# A nanobody against a Thiodiazotropha diguanylate cyclase, one swap at a time

A phenylalanine presents its ring from a helix on the target, a diguanylate cyclase from Thiodiazotropha. Around it lie a glycine, leucines and several charged residues, and this is where a nanobody (VHH) is modelled to sit. All structures and binding effects here are computed, and only experiments could confirm them.

The target, possibly a single domain: MEQAIHQANRTNTAFTLIIMDVDHFKKINDELGHEIGDQVLMQLGIFLKGFLRSSDKIFRIGGEEFLILLYNTDEASSIDIAEEIRKGIEDLSLIPDRTVTVSIGVAGLSSVRDWKQWMNVCDKSLYEAKNLGRNRVVACEG

The starting nanobody: DVQLVESGGGLVQPGGSLRLSCAASESISNINLLAWYRQGPGEQRELVAVIFLDGQTIYADSVKGRFTISRDNAKNMVYLLMSNLRPEDTAVYYCNRFRQSPWGQGTQVTVSS

Predicted starting complex, target first:
Amino acid sequence: MEQAIHQANRTNTAFTLIIMDVDHFKKINDELGHEIGDQVLMQLGIFLKGFLRSSDKIFRIGGEEFLILLYNTDEASSIDIAEEIRKGIEDLSLIPDRTVTVSIGVAGLSSVRDWKQWMNVCDKSLYEAKNLGRNRVVACEG
Amino acid sequence: DVQLVESGGGLVQPGGSLRLSCAASESISNINLLAWYRQGPGEQRELVAVIFLDGQTIYADSVKGRFTISRDNAKNMVYLLMSNLRPEDTAVYYCNRFRQSPWGQGTQVTVSS
């Protein structure tokens, strides 16, 4: 994270942070069992890695949250990418007979000074996506 | 950016089969995920099947058990074998990789009696 901020300051390179959370993951575990819940997380991780370029980074944070750092990608392009991810997850059968969706927060590195502020801004967008009804992308304006 | 050209579409009766092909302009050996999409009349484009470099596949529920995606990295080809076709499968089918804005022309599949 700090390397991305330093590189952006040094080279004016665009970076964007994406945080996503699996919608209703507790319900999946409660209804289908933890083994199926683990399959959801494993399949999601595999899907995301297939989507990312070698310069991008993906981290699993907490039980059902994923953090993605997009290299040399501005916020507008990142919103389109996040929507492509969200739609793909909704369209695909990650587990049998159950539609899985995600809520996504997006924040570009345009005016933040450190990674903690960047995380907080992105997490706020994720929270808004959940409040608006889940299964959607919300970007923070700044 | 790789150019991907779709072919193999046509008119087929319900219950029939078709094999779609996707020819890449350059090597796909380093492309971890390749996909087939489709877009029906008046509908948004939807993801139908994906195949990873290691051979793993994931399908949309609507086609699972009927469609098979495959890739031949040596020939730079991606395939979609469609069987037991239904009228609801009528669409223009597209082959693409994620995060690539240019789409090909697609190939029309029409399932009609």

Numbering runs sequentially along each chain, with no antibody scheme. The phenylalanine is target Phe47, which initially touches Phe52 in the binder's CDR2 loop and Phe98 in CDR3. Each variant is compared with the parent, the best design so far.

## p.Tyr59Asn

Versus the parent, p.Tyr59Asn is predicted to bind worse. Binder Tyr59, in CDR2, forms a backbone-to-backbone hydrogen bond with target Ser93. Asparagine could in principle do the same, yet the variant has no reliable pose, and the contacts don't say why.

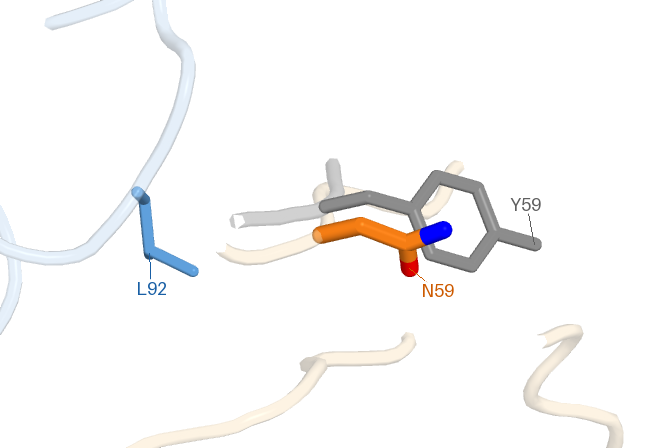
The p.Tyr59Asn swap near target Leu92, with the old side chain gray, the new one orange and target residues blue. Each close-up shows one of several predicted models, with close polar atoms joined by dashes; the discussion ignores those that don't recur across predictions.

## p.Tyr59Arg

With p.Tyr59Arg, predicted binding deteriorates. A long, positive side chain replaces the ring, and the model cannot place the binder with confidence. The fate of the bond to target Ser93 is unknown, and Tyr59 stays.

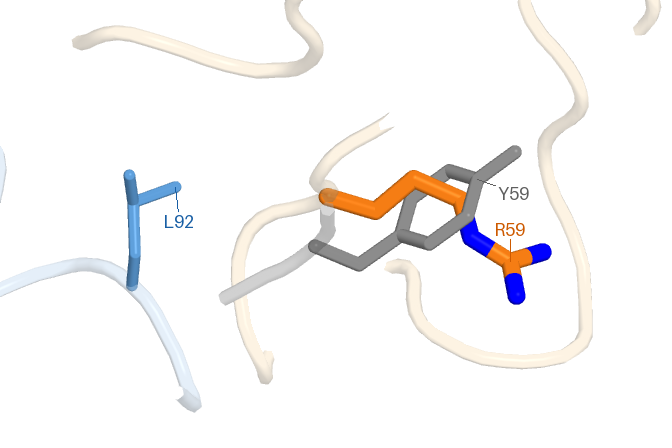
The p.Tyr59Arg swap beside target Leu92.

## p.Val50Trp

The p.Val50Trp variant performs worse than the parent in the model. Binder Val50, in CDR2, rests against target Leu92, a compact hydrophobic pairing. Tryptophan gives no dependable pose, perhaps because its double ring needs more room than this spot offers.

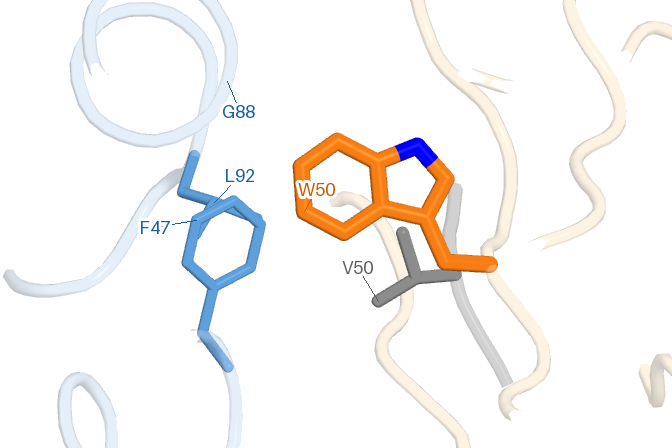
The p.Val50Trp swap with target Phe47, Gly88 and Leu92.

## p.Phe52Trp

The p.Phe52Trp form is expected to grip the target less tightly. Binder Phe52 lies against target Ile46, Phe47 and Gly50, where the glycine lets a ring approach the helix closely. Tryptophan leaves the pose uncertain, so a second ring may be a poor fit.

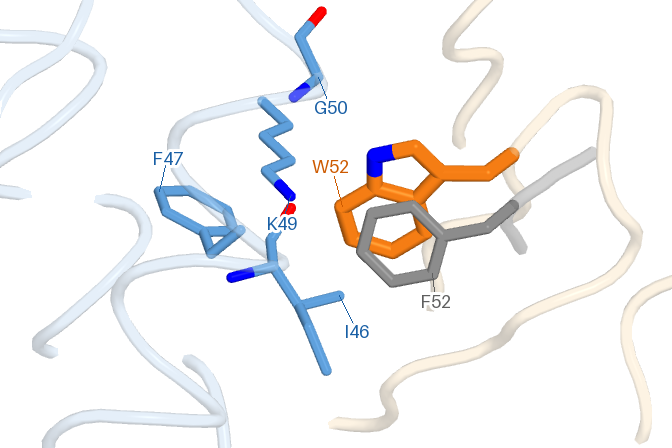
The p.Phe52Trp swap with target Ile46, Phe47, Lys49 and Gly50.

## p.Gln56Leu

The p.Gln56Leu swap is computed to be unfavorable. Binder Gln56, in CDR2, only grazes target Ile46. Leucine might seem a natural partner for isoleucine, but no convincing complex emerges, a result that so faint a contact doesn't explain.

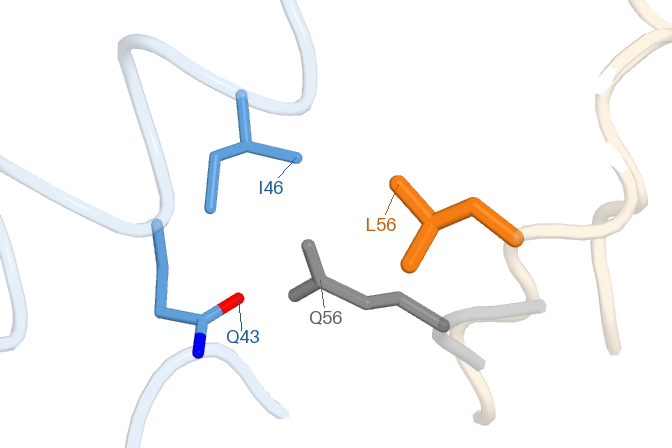
The p.Gln56Leu swap near target Gln43 and Ile46.

## p.Val50Arg

With p.Val50Arg, modelled binding suffers. Valine's hydrophobic contact with target Leu92 gives way to an unresolved pose. Arginine and tryptophan are both much larger than valine, which suggests limited space, and burying a charge beside leucine could add to the cost.

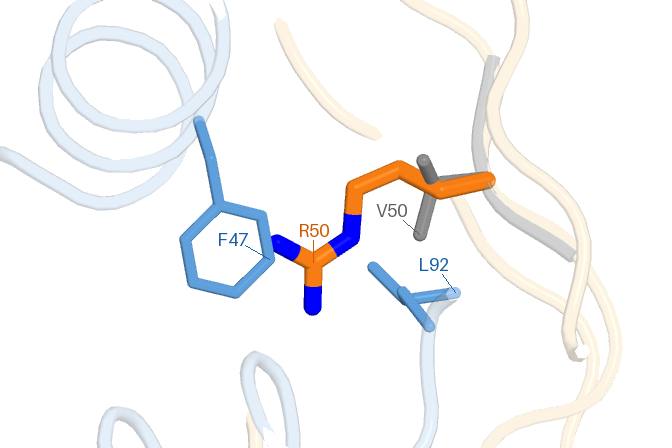
The p.Val50Arg variant laid onto the parent's pose, with target Phe47 and Leu92.

## p.Phe52Tyr

Compared with the parent, p.Phe52Tyr is predicted to bind better. The ring keeps its contacts with target Ile46 and Phe47, gives up Gly50, and gains a hydrogen bond to the Phe47 backbone. Unlike tryptophan, tyrosine preserves the single ring, and its hydroxyl probably helps anchor it. This variant becomes the parent.

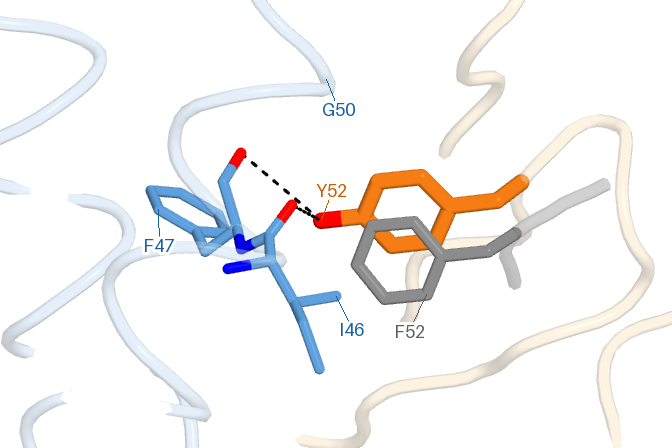
The p.Phe52Tyr swap with target Ile46, Phe47 and Gly50.

## p.Tyr59His

For p.Tyr59His, predicted binding persists essentially unchanged. Histidine keeps the bond to target Ser93, which uses only main-chain atoms and so needs no particular ring. With nothing gained, the parent stands.

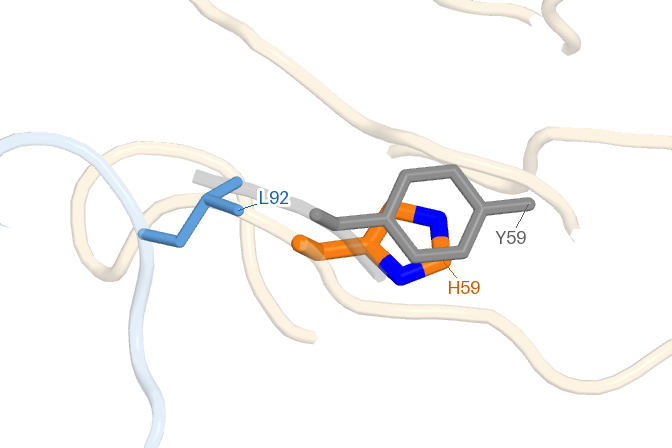
The p.Tyr59His swap beside target Leu92.

## p.Asn32Glu

In the model, p.Asn32Glu performs worse than the parent. Binder Asn32, in CDR1, just brushes target Lys49 and Gly50. Glutamate settles against Lys49 and forms a salt bridge, but that attraction may not repay the cost of pulling water away from both charges. A new contact need not be a net gain.

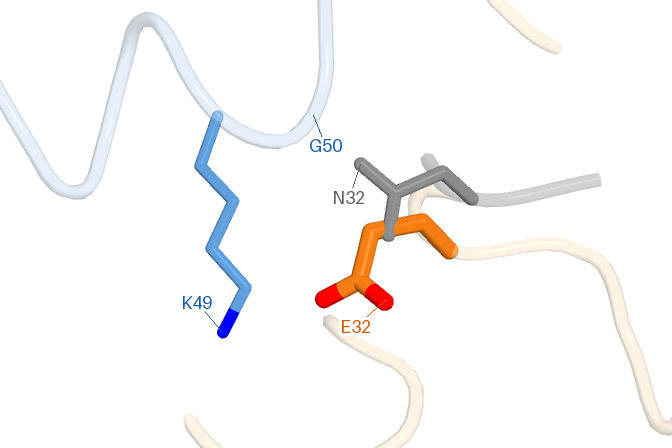
The p.Asn32Glu swap with target Lys49 and Gly50.

## p.Tyr59Leu

The p.Tyr59Leu form is expected to hold the target about as tightly as the parent. The backbone bond to target Ser93 survives, so an aromatic side chain appears dispensable in this parent. The swap is not kept.

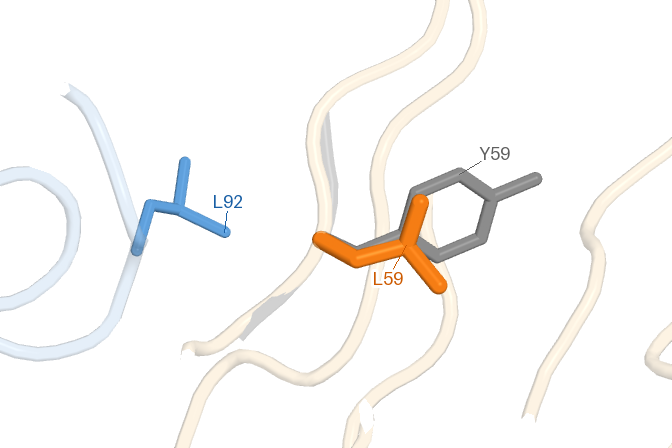
The p.Tyr59Leu swap next to target Leu92.

## p.Tyr59Gln

The p.Tyr59Gln swap is roughly neutral for computed binding. Glutamine also preserves the bond to target Ser93, and tyrosine again stays. Asparagine and arginine were tried before Tyr52 arrived, so their poorer showing could reflect either their side chains or a less forgiving parent.

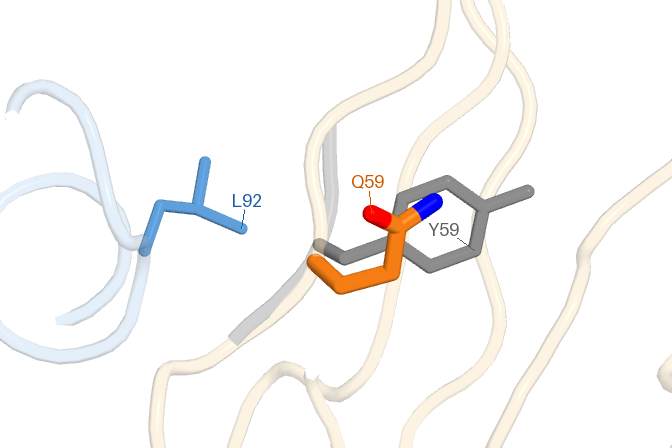
The p.Tyr59Gln swap near target Leu92.

## p.Phe98Tyr

With p.Phe98Tyr, predicted binding suffers badly. Binder Phe98 nestles against target Phe47, Phe51 and Glu84, and adding a hydroxyl leaves no trustworthy pose. The addition that helps at binder position 52 may simply lack room here.

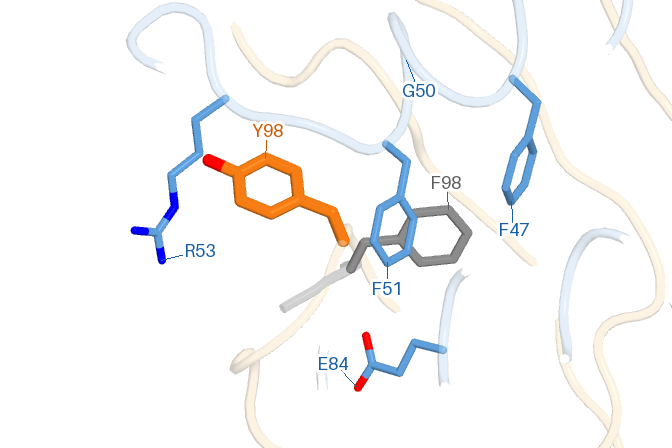
The p.Phe98Tyr swap with target Phe47, Gly50, Phe51, Arg53 and Glu84.

## p.Asn32Ser

Versus the parent, p.Asn32Ser binds worse in the model. Serine still skims target Gly50 but no longer reaches Lys49. Elsewhere, binder Arg99 loses a hydrogen bond to the target's Phe51 backbone, so the cost may lie in a small shift of the interface.

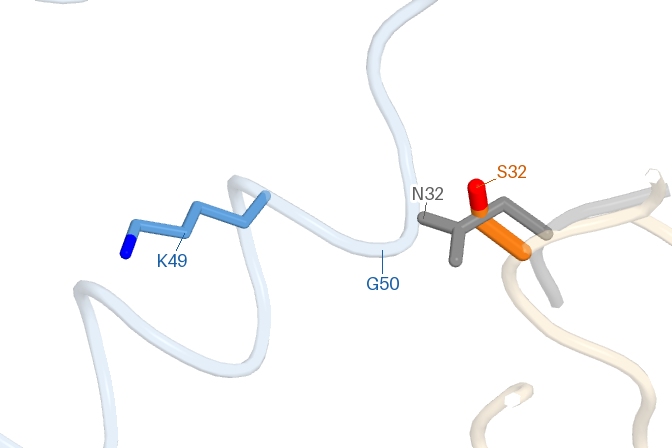
The p.Asn32Ser swap with target Lys49 and Gly50.

## p.Leu33Arg

For p.Leu33Arg, predicted binding deteriorates sharply. Binder Leu33, in CDR1, sits on target Gly50, and arginine yields no settled pose. A long, charged side chain is probably hard to accommodate so close to the helix and its phenylalanines.

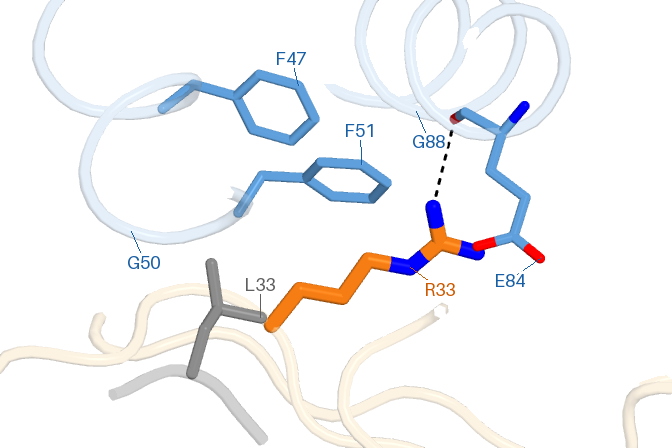
The p.Leu33Arg swap with target Phe47, Gly50, Phe51, Glu84 and Gly88.

## p.Phe98Gly

The p.Phe98Gly variant is predicted to perform far better than the parent. The ring's contacts with target Phe47, Phe51 and Glu84 shrink to a light touch on Phe51, and binder Arg99 loses its hydrogen bond to the Phe51 backbone. However, binder Leu33 and framework Leu47 now both reach target Phe47, while framework Gln44 meets target Lys87.

The ring may have been propping the surfaces apart, which would also fit the result with the larger tyrosine. Glycine's flexibility could help too. Gly98 joins Tyr52 in the parent.

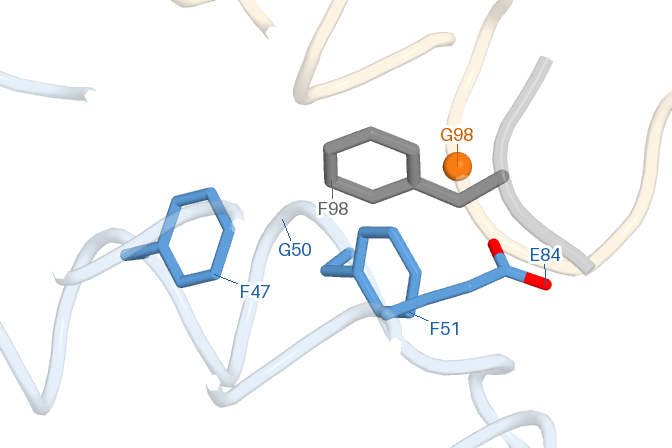
The p.Phe98Gly swap with target Phe47, Gly50, Phe51 and Glu84.

## p.Gln100Gly

The p.Gln100Gly form is expected to grip the target more tightly. Binder Gln100, in CDR3, leans on target Arg53, whereas glycine only grazes Ile81 and Glu84. Binder Asp1 gains a salt bridge with Arg53, and binder Arg99 a hydrogen bond to the target's Tyr71 backbone.

In exchange, binder Arg97 comes near the like-charged Arg53, and binder Gln56 loses a hydrogen bond to target Gln43. A smaller, more flexible loop plausibly settles better overall. Gly100 is carried forward.

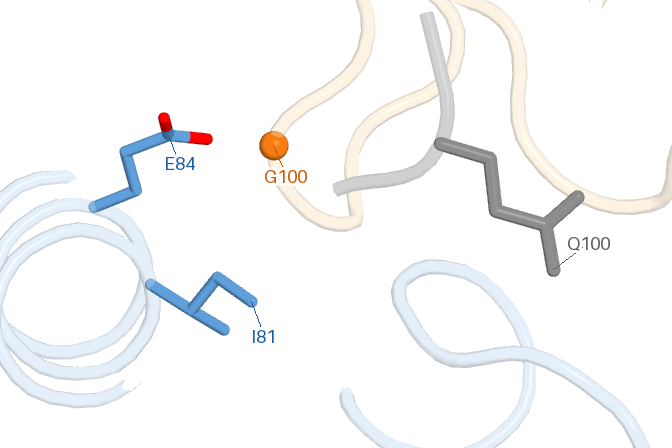
The p.Gln100Gly swap with target Ile81 and Glu84, the old binder laid onto the new pose.

## p.Asn32Tyr

The p.Asn32Tyr swap is strongly unfavorable for predicted binding. Binder Asn32 now rests on target Gly50, and tyrosine gives no credible pose, perhaps through crowding. Size cannot be the whole story, since the smaller serine also fell short in an earlier parent. Asparagine stays.

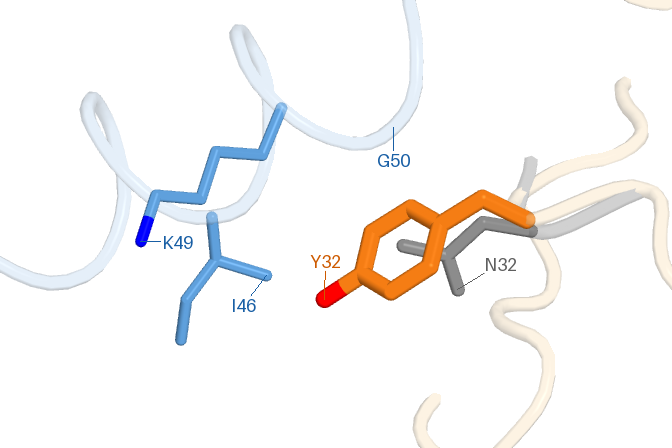
The p.Asn32Tyr variant laid onto the parent's pose, with target Ile46, Lys49 and Gly50.

## The best design

The best design combines p.Phe52Tyr, p.Phe98Gly and p.Gln100Gly. It is predicted to bind far better than the starting nanobody, with a confidently modelled interface.

Its sequence: DVQLVESGGGLVQPGGSLRLSCAASESISNINLLAWYRQGPGEQRELVAVIYLDGQTIYADSVKGRFTISRDNAKNMVYLLMSNLRPEDTAVYYCNRGRGSPWGQGTQVTVSS

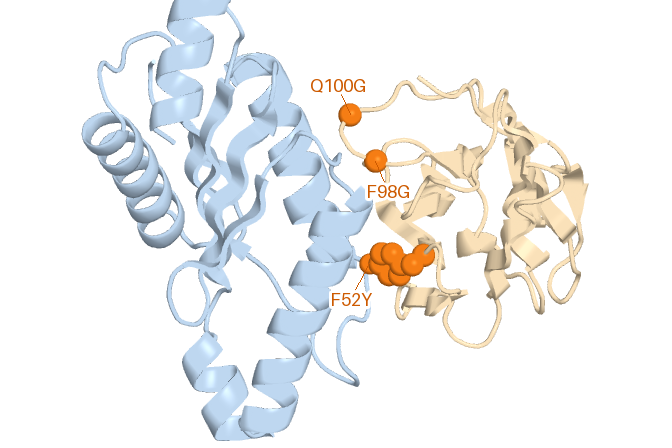
The final complex, with the target pale blue, the binder pale orange and side chains that differ from the start shown as orange spheres.

## What this target wants

The predictions favor close hydrophobic cover of target Phe47 and its neighbors. Binder Leu33 and Leu47 flank that ring, Val50 and Ile58 meet target Leu92, and Tyr52 combines packing with a hydrogen bond to the helix backbone. In CDR3, they favor glycine at 98 and 100, on either side of Arg99, which forms a salt bridge with target Asp56 and hydrogen bonds with Phe51, Tyr71 and Thr73.

At the edges, binder Asp1 pairs with target Arg53, while binder Tyr59, Asp61 and Lys64 hydrogen bond to target Ser93. Position 59 works through its backbone and accepts histidine, leucine or glutamine with Tyr52 present, though asparagine and arginine fare worse in the starting design. Position 32 does best with asparagine among the residues tried.

The predictions disfavor tryptophan at binder positions 50 and 52, arginine at 33 and 50, leucine at 56, and a ring at 98. Above all, they favor side chains compact enough to let the binder settle around the target's Phe47.